Scientist: The target is the arginine repressor from Acidobacteriota, possibly a single domain of it: MFSKEARHNYILEAISEVPISNQAELVENLTAAGFSVTQASISRDLHELGIAKRDGRYALERTAAAFGPISLRTSGDSLLVLRCLPGIASAIAVEIDRANMSEIAGTLAGDDTIFIAARTSADRPLIAAKFRQIFGGIDEE

The starting minibinder is: SRKEREKQIEQPFYVYIGQLKRQARQLEDPEDAILLTRVGYAAMEQAVDQYLAQGQISRELARKLRRKFRRGERRLLREAQ

Here is the predicted structure of the unmutated complex.
Amino acid sequence: MFSKEARHNYILEAISEVPISNQAELVENLTAAGFSVTQASISRDLHELGIAKRDGRYALERTAAAFGPISLRTSGDSLLVLRCLPGIASAIAVEIDRANMSEIAGTLAGDDTIFIAARTSADRPLIAAKFRQIFGGIDEE
Amino acid sequence: SRKEREKQIEQPFYVYIGQLKRQARQLEDPEDAILLTRVGYAAMEQAVDQYLAQGQISRELARKLRRKFRRGERRLLREAQ
Repeated sequence: MFSKEARHNYILEAISEVPISNQAELVENLTAAGFSVTQASISRDLHELGIAKRDGRYALERTAAAFGPISLRTSGDSLLVLRCLPGIASAIAVEIDRANMSEIAGTLAGDDTIFIAARTSADRPLIAAKFRQIFGGIDEE
Repeated sequence: SRKEREKQIEQPFYVYIGQLKRQARQLEDPEDAILLTRVGYAAMEQAVDQYLAQGQISRELARKLRRKFRRGERRLLREAQ
């Protein structure tokens, strides 16, 4: 017997692990994992979690929040530095690019670090505020 | 509320676990898949430690997540080997 919370956590993991394009596929996935679900309960779960279709597959409408401390530092006049879990910097950079921020002159993603060049020093607070919206809880130094 | 705050902290870990599985399974070199798996789960363990030290999650939630991480890591490493 699984709780609503367990079902929600499983859904988040499943849509992040494999592309799922419709409710029937999601029902199949949950049923195979041992959940007793109906299409109505799945529809409600997707709404409560803020999951919608993006590029033909289910995804969280908000970008996933940082795992543990994602830190943000400013450096000099024009630079912001994000640090993240190893191996996810390029995925974060894609989400930054999708935000299509005119305030950013460029980005460079390493393995656990992303450098962001602001067009002007006045743009850095605007960029930081947007990052807080996209990535949730950011530790600032 | 405390319960809602913990839910907001807990849910992103499941997203990251799914992403880590997808990335590790797409790597053709088993040594790279093993490295990514170990690093990814270690980073999540460090994040849990930090939330616990800051009082943002309970010991019970920390134990639940650590169990999930250990089981998931073991399974994913077996698949890579």

All structures and binding effects here are computed, and none has been tested experimentally.

In the first round, assume Gln11→Val is introduced where the binder's first helix rests on target Leu12. Is binding predicted to drop?

Colleague: Yes, it's predicted to drop, and no reliable pose emerges. Valine is shorter and less suited to helices, so it may reach Leu12 poorly. The starting design remains the current lead.

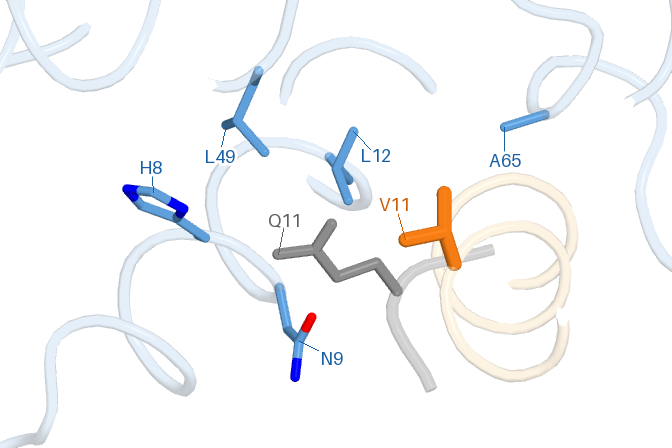
Gln11→Val near target Asn9 and Leu12, with the old side chain gray, the new one orange and target residues blue. Only one of the repeated predictions is pictured each time, with dashes for its possible hydrogen bonds; some don't hold up in repeat predictions, and the text doesn't count them.

Scientist: Binder Phe13 has no stable target contact. Is Phe13→Ala favourable or unfavourable?

Colleague: Strongly unfavourable in the predictions, with no dependable docking, so it's dropped. Contacts don't explain this; perhaps the ring supports the binder's fold.

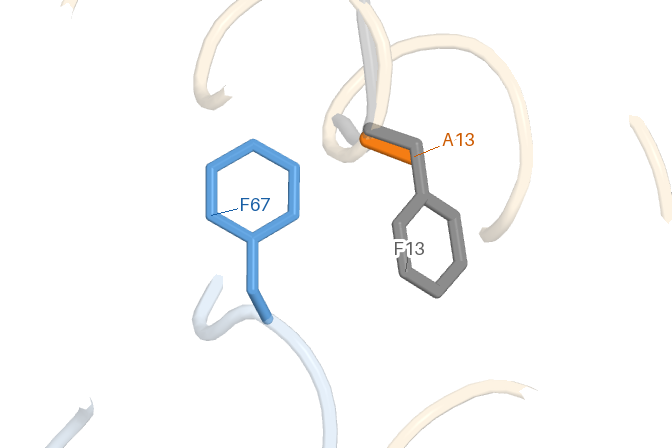
Phe13→Ala, overlaid on the earlier pose, near target Phe67.

Scientist: Binder Ile17 lies against target Glu13. Any benefit from Ile17→His?

Colleague: No predicted benefit or harm, so isoleucine stays. The pose shifts, and histidine both touches and hydrogen-bonds to Glu13. That gain may be offset by binder Glu10 approaching the like-charged target Glu5.

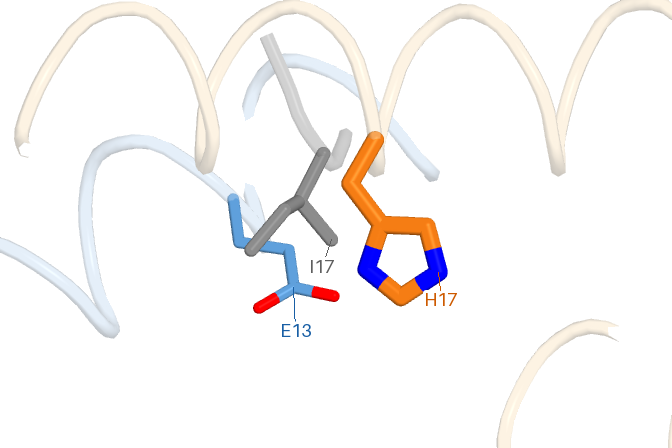
Ile17→His beside target Glu13.

Scientist: Binder Lys21 forms salt bridges with target Glu13 and Glu17. Should I prioritize Lys21→Thr?

Colleague: No, predicted binding falls, and the placement becomes uncertain. Short, uncharged threonine probably cannot replace lysine's pairing with this acidic patch.

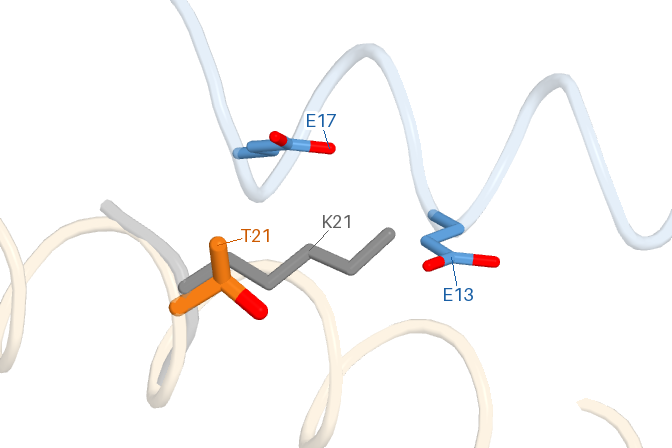
Lys21→Thr facing target Glu13 and Glu17.

Scientist: Binder Val15 touches target Leu12, while binder Tyr51 has no regular partner there. Could you say whether Val15→Gln + Tyr51→Phe is favourable?

Colleague: No, it's predicted to be very unfavourable, without a credible pose. Polar glutamine may suit the leucine poorly, or Tyr51's hydroxyl may matter; the pair doesn't separate these.

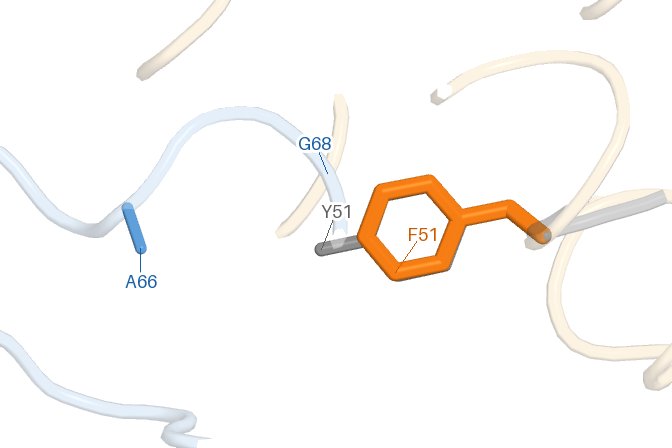
Tyr51→Phe, overlaid on the earlier pose, near target Ala66 and Gly68.

Scientist: Does Tyr51→Asp alone, at that same non-contacting position, represent an improvement?

Colleague: No, a large predicted regression, again with no settled pose. No lost contact accounts for it, though aspartate could destabilize the binder's second helix.

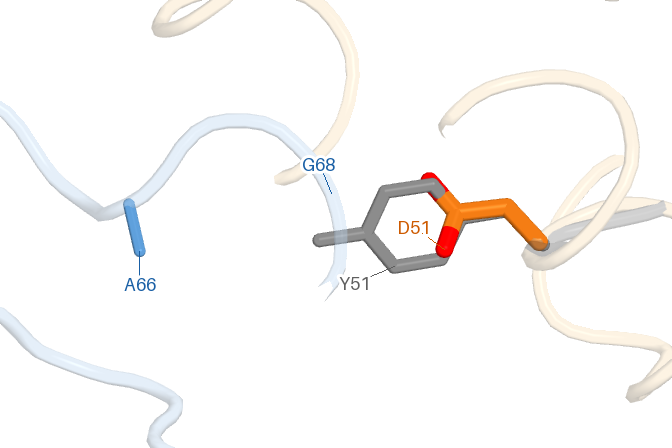
Tyr51→Asp, overlaid on the earlier pose, near target Ala66 and Gly68.

Scientist: Binder Gly18 just grazes target Glu13, Ser16 and Glu17. With Gly18→Gln, is binding predicted to drop?

Colleague: Yes, it's predicted to drop steeply, and no convincing complex forms. Glycine likely lets the helices approach closely, leaving no room for glutamine. The starting design is still the current lead.

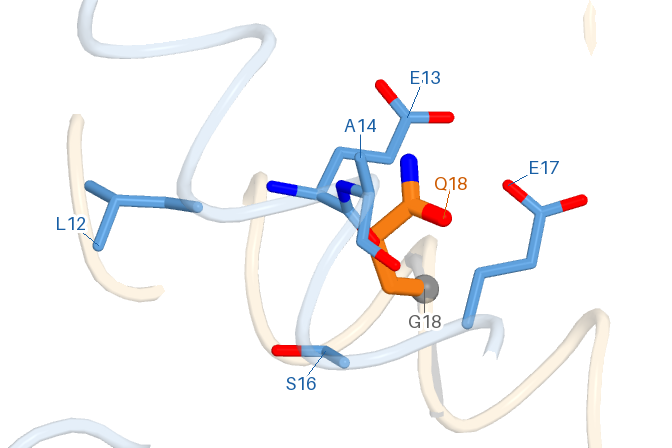
Gly18→Gln, overlaid on the earlier pose, facing target Glu13, Ser16 and Glu17.

Scientist: Binder Pro12 sits against target Ala65, and binder Arg70 makes no lasting contact. Is Pro12→Gly + Arg70→Glu favourable or unfavourable?

Colleague: Favourable, as modelled, and it becomes the current lead. Gly12 brushes target Ala66, while Glu70 stays out of contact. Binder Tyr16 gains a hydrogen bond to the backbone of target Pro86, and binder Glu10 settles against target Asn9. Removing proline may relax the first helix, but neither swap can be credited alone.

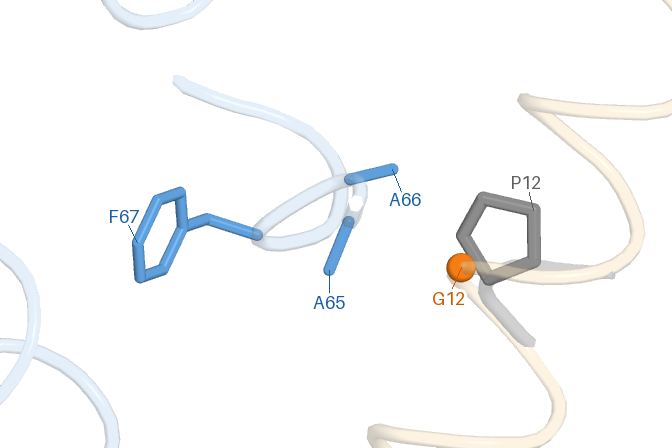
Pro12→Gly near target Ala65, Ala66 and Phe67.

Scientist: Binder Tyr14 lies across target Asn9 and Glu13, and binder Val15 meets target Leu12. Any benefit from Tyr14→Trp + Val15→Thr?

Colleague: None. It's a major predicted liability, and the pose is unreliable. Tryptophan may crowd the target's helix, or threonine may weaken a hydrophobic contact.

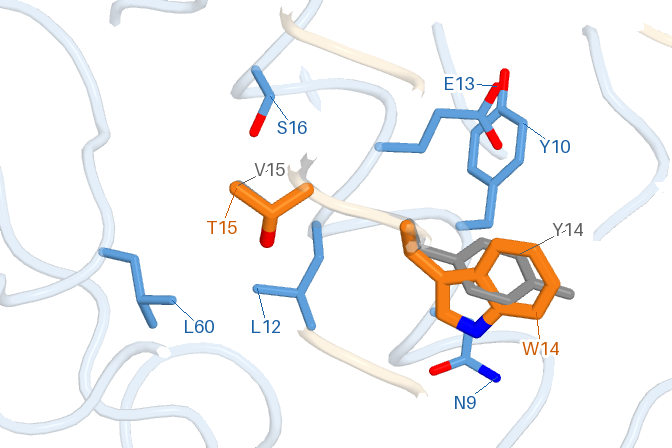
Tyr14→Trp + Val15→Thr, overlaid on the earlier pose, near target Asn9, Leu12 and Glu13.

Scientist: Ala43, in the binder's second helix, touches target Pro86. Should I prioritize Ala43→Val?

Colleague: Yes, predicted binding rises sharply, making this the current lead. The pose shifts and Val43 meets target Ile88. Binder Tyr16 leaves target Leu85, Pro86 and Ile88 for Phe67, while binder Val15 and Leu27 reach target Leu60 and Gln133, respectively. The larger nonpolar side chain probably seats the binder better on this hydrophobic surface.

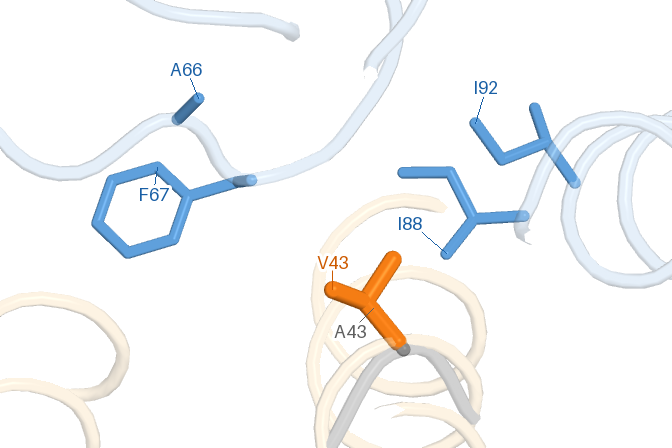
Ala43→Val near target Phe67, Ile88 and Ile92, with the old binder overlaid on the new pose.

Scientist: Binder Tyr16 now contacts target Ala65, Ala66 and Phe67, hydrogen-bonding to Ala66's backbone. Binder Lys68 pairs with target Glu13. Is Tyr16→Trp + Lys68→Arg a favourable change?

Colleague: No, the prediction is much worse. Arginine preserves the salt bridge, but tryptophan retains only Phe67, and binder Leu36 loses target Phe135. That suggests the bulkier ring and missing hydroxyl are responsible, though that swap isn't isolated.

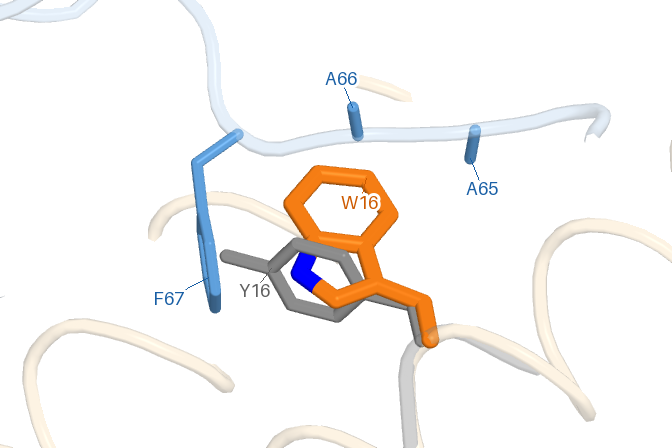
Tyr16→Trp beside target Ala65, Ala66 and Phe67.

Scientist: Binder Val48 has no consistent target contact. Is the Val48→Ala variant an improvement?

Colleague: Yes, a predicted improvement, and it's carried forward as the current lead. Alanine makes no steady contact either, so the interface offers no explanation. Its preference for helices might help.

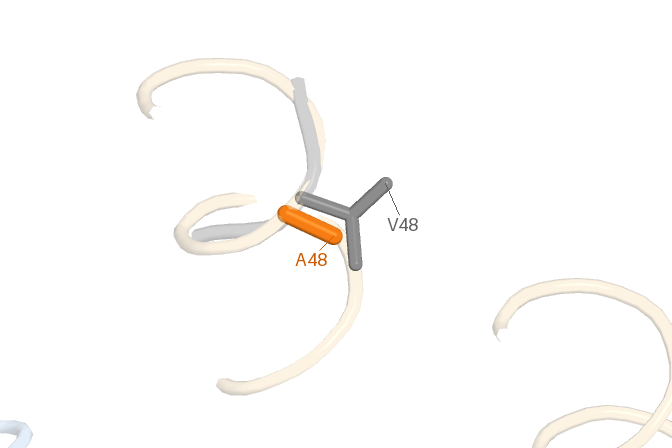
Val48→Ala, with no target residue close enough to draw.

Scientist: Binder Glu10 touches and hydrogen-bonds to target Asn9, but lies near the like-charged target Glu5. Assuming Glu10→Phe, does predicted binding drop?

Colleague: Yes, by a lot. Phenylalanine still touches Asn9 and removes the repulsion, but cannot make the hydrogen bond, which apparently matters more.

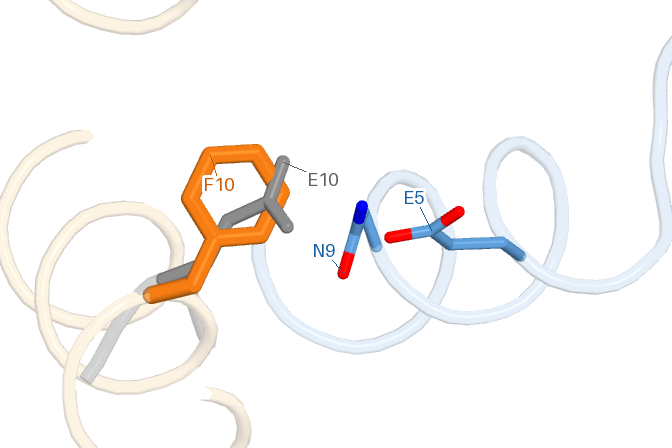
Glu10→Phe near target Glu5 and Asn9.

Scientist: Binder Val39 nestles against target Ile92, Glu95 and Phe135. Is Val39→Ala favourable or unfavourable?

Colleague: Highly unfavourable, by prediction. Alanine loses those contacts and the binder shifts. Despite new contacts elsewhere, its Val15 leaves target Leu60, its Tyr16 leaves target Phe67, and its Gln23 loses a hydrogen bond to target Ile134's backbone. Valine seems to anchor the pose by filling this mostly hydrophobic patch.

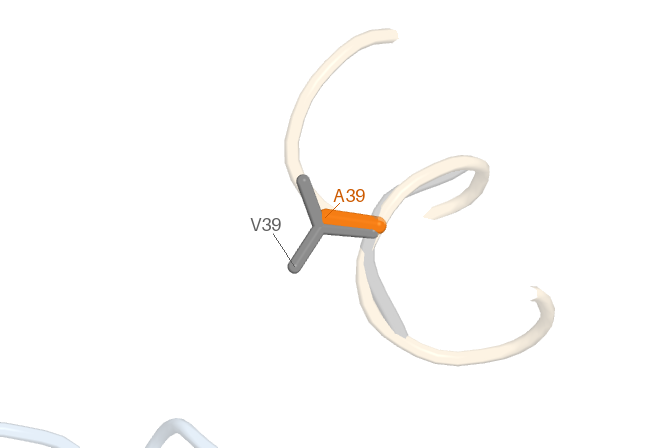
Val39→Ala, with the old binder overlaid on the new pose and no target residue close enough to draw.

Scientist: Binder Gln8 has no steady partner, and binder Glu10 hydrogen-bonds to target Asn9. Any benefit from Gln8→Val + Glu10→Tyr?

Colleague: None; the predicted cost is large. Val8 reaches target Ala64, but Tyr10 touches Asn9 without hydrogen-bonding. Binder Val15 and Leu35 also lose target Leu60 and Phe135, respectively. The resemblance to Glu10→Phe suggests rings suit position 10 poorly, although Val8 may contribute.

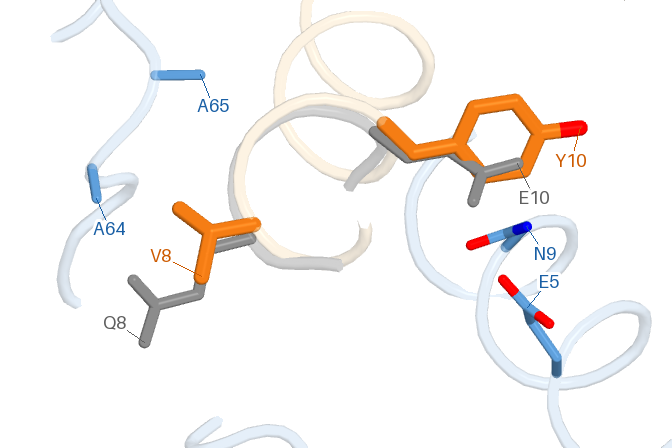
Gln8→Val + Glu10→Tyr near target Glu5, Asn9 and Ala64.

Scientist: Binder Tyr14 covers target Asn9 and Glu13, and binder Val39 meets target Ile92, Glu95 and Phe135. Should I prioritize Tyr14→Asn + Val39→Tyr?

Colleague: No, predicted binding falls sharply, with no trustworthy pose. Asparagine may cover too little surface, or tyrosine may overfill valine's site.

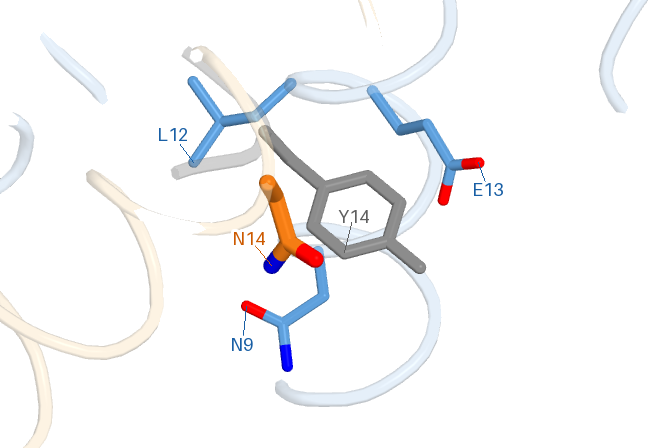
Tyr14→Asn near target Asn9, Leu12 and Glu13.

Scientist: Binder Gln50 skims target Pro86, Gly87 and Ile88. Could you say whether Gln50→Asn is favourable?

Colleague: It's predicted to be neutral, so glutamine stays. Asparagine skims only Gly87. Binder Ala42 and Val43 gain target Glu95 and Phe67, respectively, while hydrogen bonds to the target backbone at Gly87 and Ile134 disappear, as does binder Leu35's contact with target Phe135. These changes may roughly cancel.

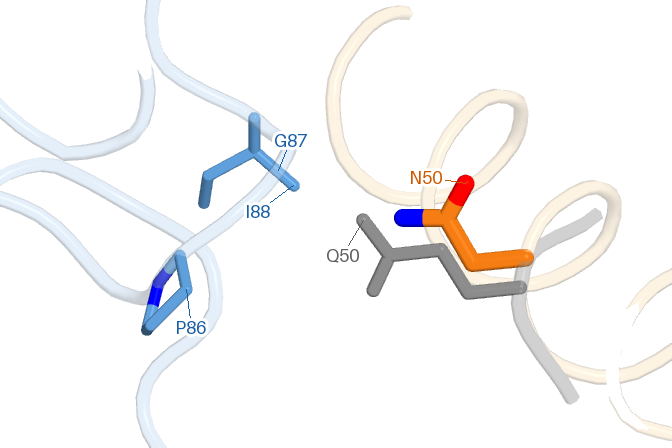
Gln50→Asn near target Pro86, Gly87 and Ile88.

Scientist: Binder Lys7 only lightly contacts target Glu5. Does Lys7→Ala represent an improvement?

Colleague: No, a large predicted regression. Alanine makes no stable contact and the pose shifts, separating binder Leu35 from target Phe135 and breaking binder Gln46's hydrogen bond to target Gly87's backbone. Lysine's charge may offset the nearby acids, though such a light contact hardly explains the size of the loss.

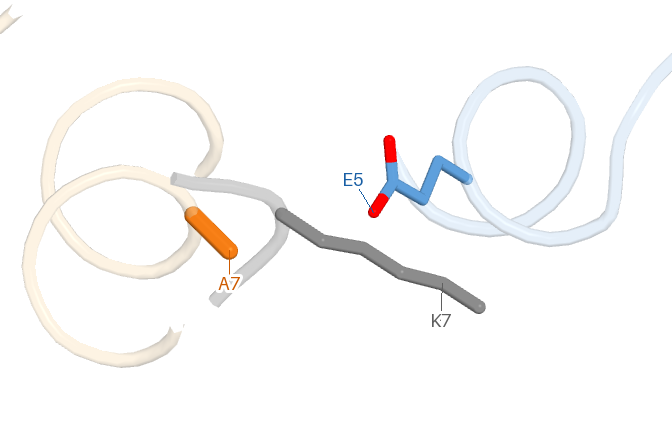
Lys7→Ala near target Glu5.

Scientist: Which design comes out best?

Colleague: The one carrying Pro12→Gly + Arg70→Glu + Ala43→Val + Val48→Ala. It's predicted to bind far better than the start, with a confidently modelled interface: SRKEREKQIEQGFYVYIGQLKRQARQLEDPEDAILLTRVGYAVMEQAADQYLAQGQISRELARKLRRKFERGERRLLREAQ

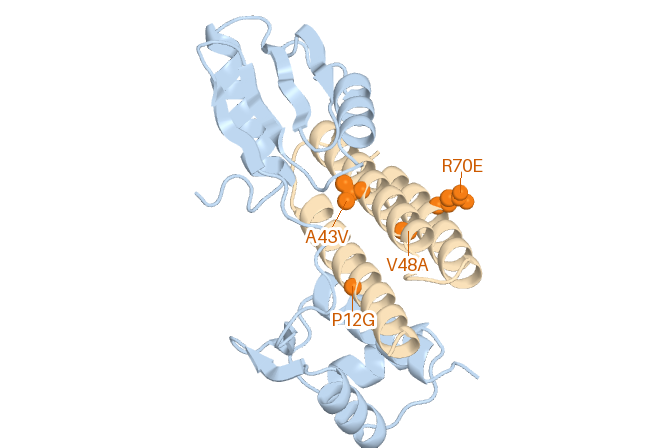
The final complex, with the target pale blue, the binder pale orange and changed side chains as orange spheres.

Scientist: So what does this target want from a binder?

Colleague: The predictions favour medium-sized hydrophobic side chains on the binder's second helix. Val39 and Val43 sit against target Ile88, Ile92 and Phe135, with Leu35 and Leu36 extending the patch. Alanine at 39 or 43 does much worse.

The target's acidic Glu13 and Glu17 suit positive charges, supplied by binder Lys21, Arg25 and Lys68. The binder's first helix also appears to need a hydrogen-bonding partner for target Asn9 at position 10, minimal bulk at 18, and Gln11 and Val15 against target Leu12. Binder Tyr14 and Tyr16 look worth keeping, though they, like Val15, change only in paired swaps.

The predictions argue against rings at binder position 10, removing the charge at 21, and assuming that residues with little target contact, such as binder Lys7, Phe13 and Tyr51, are free to change.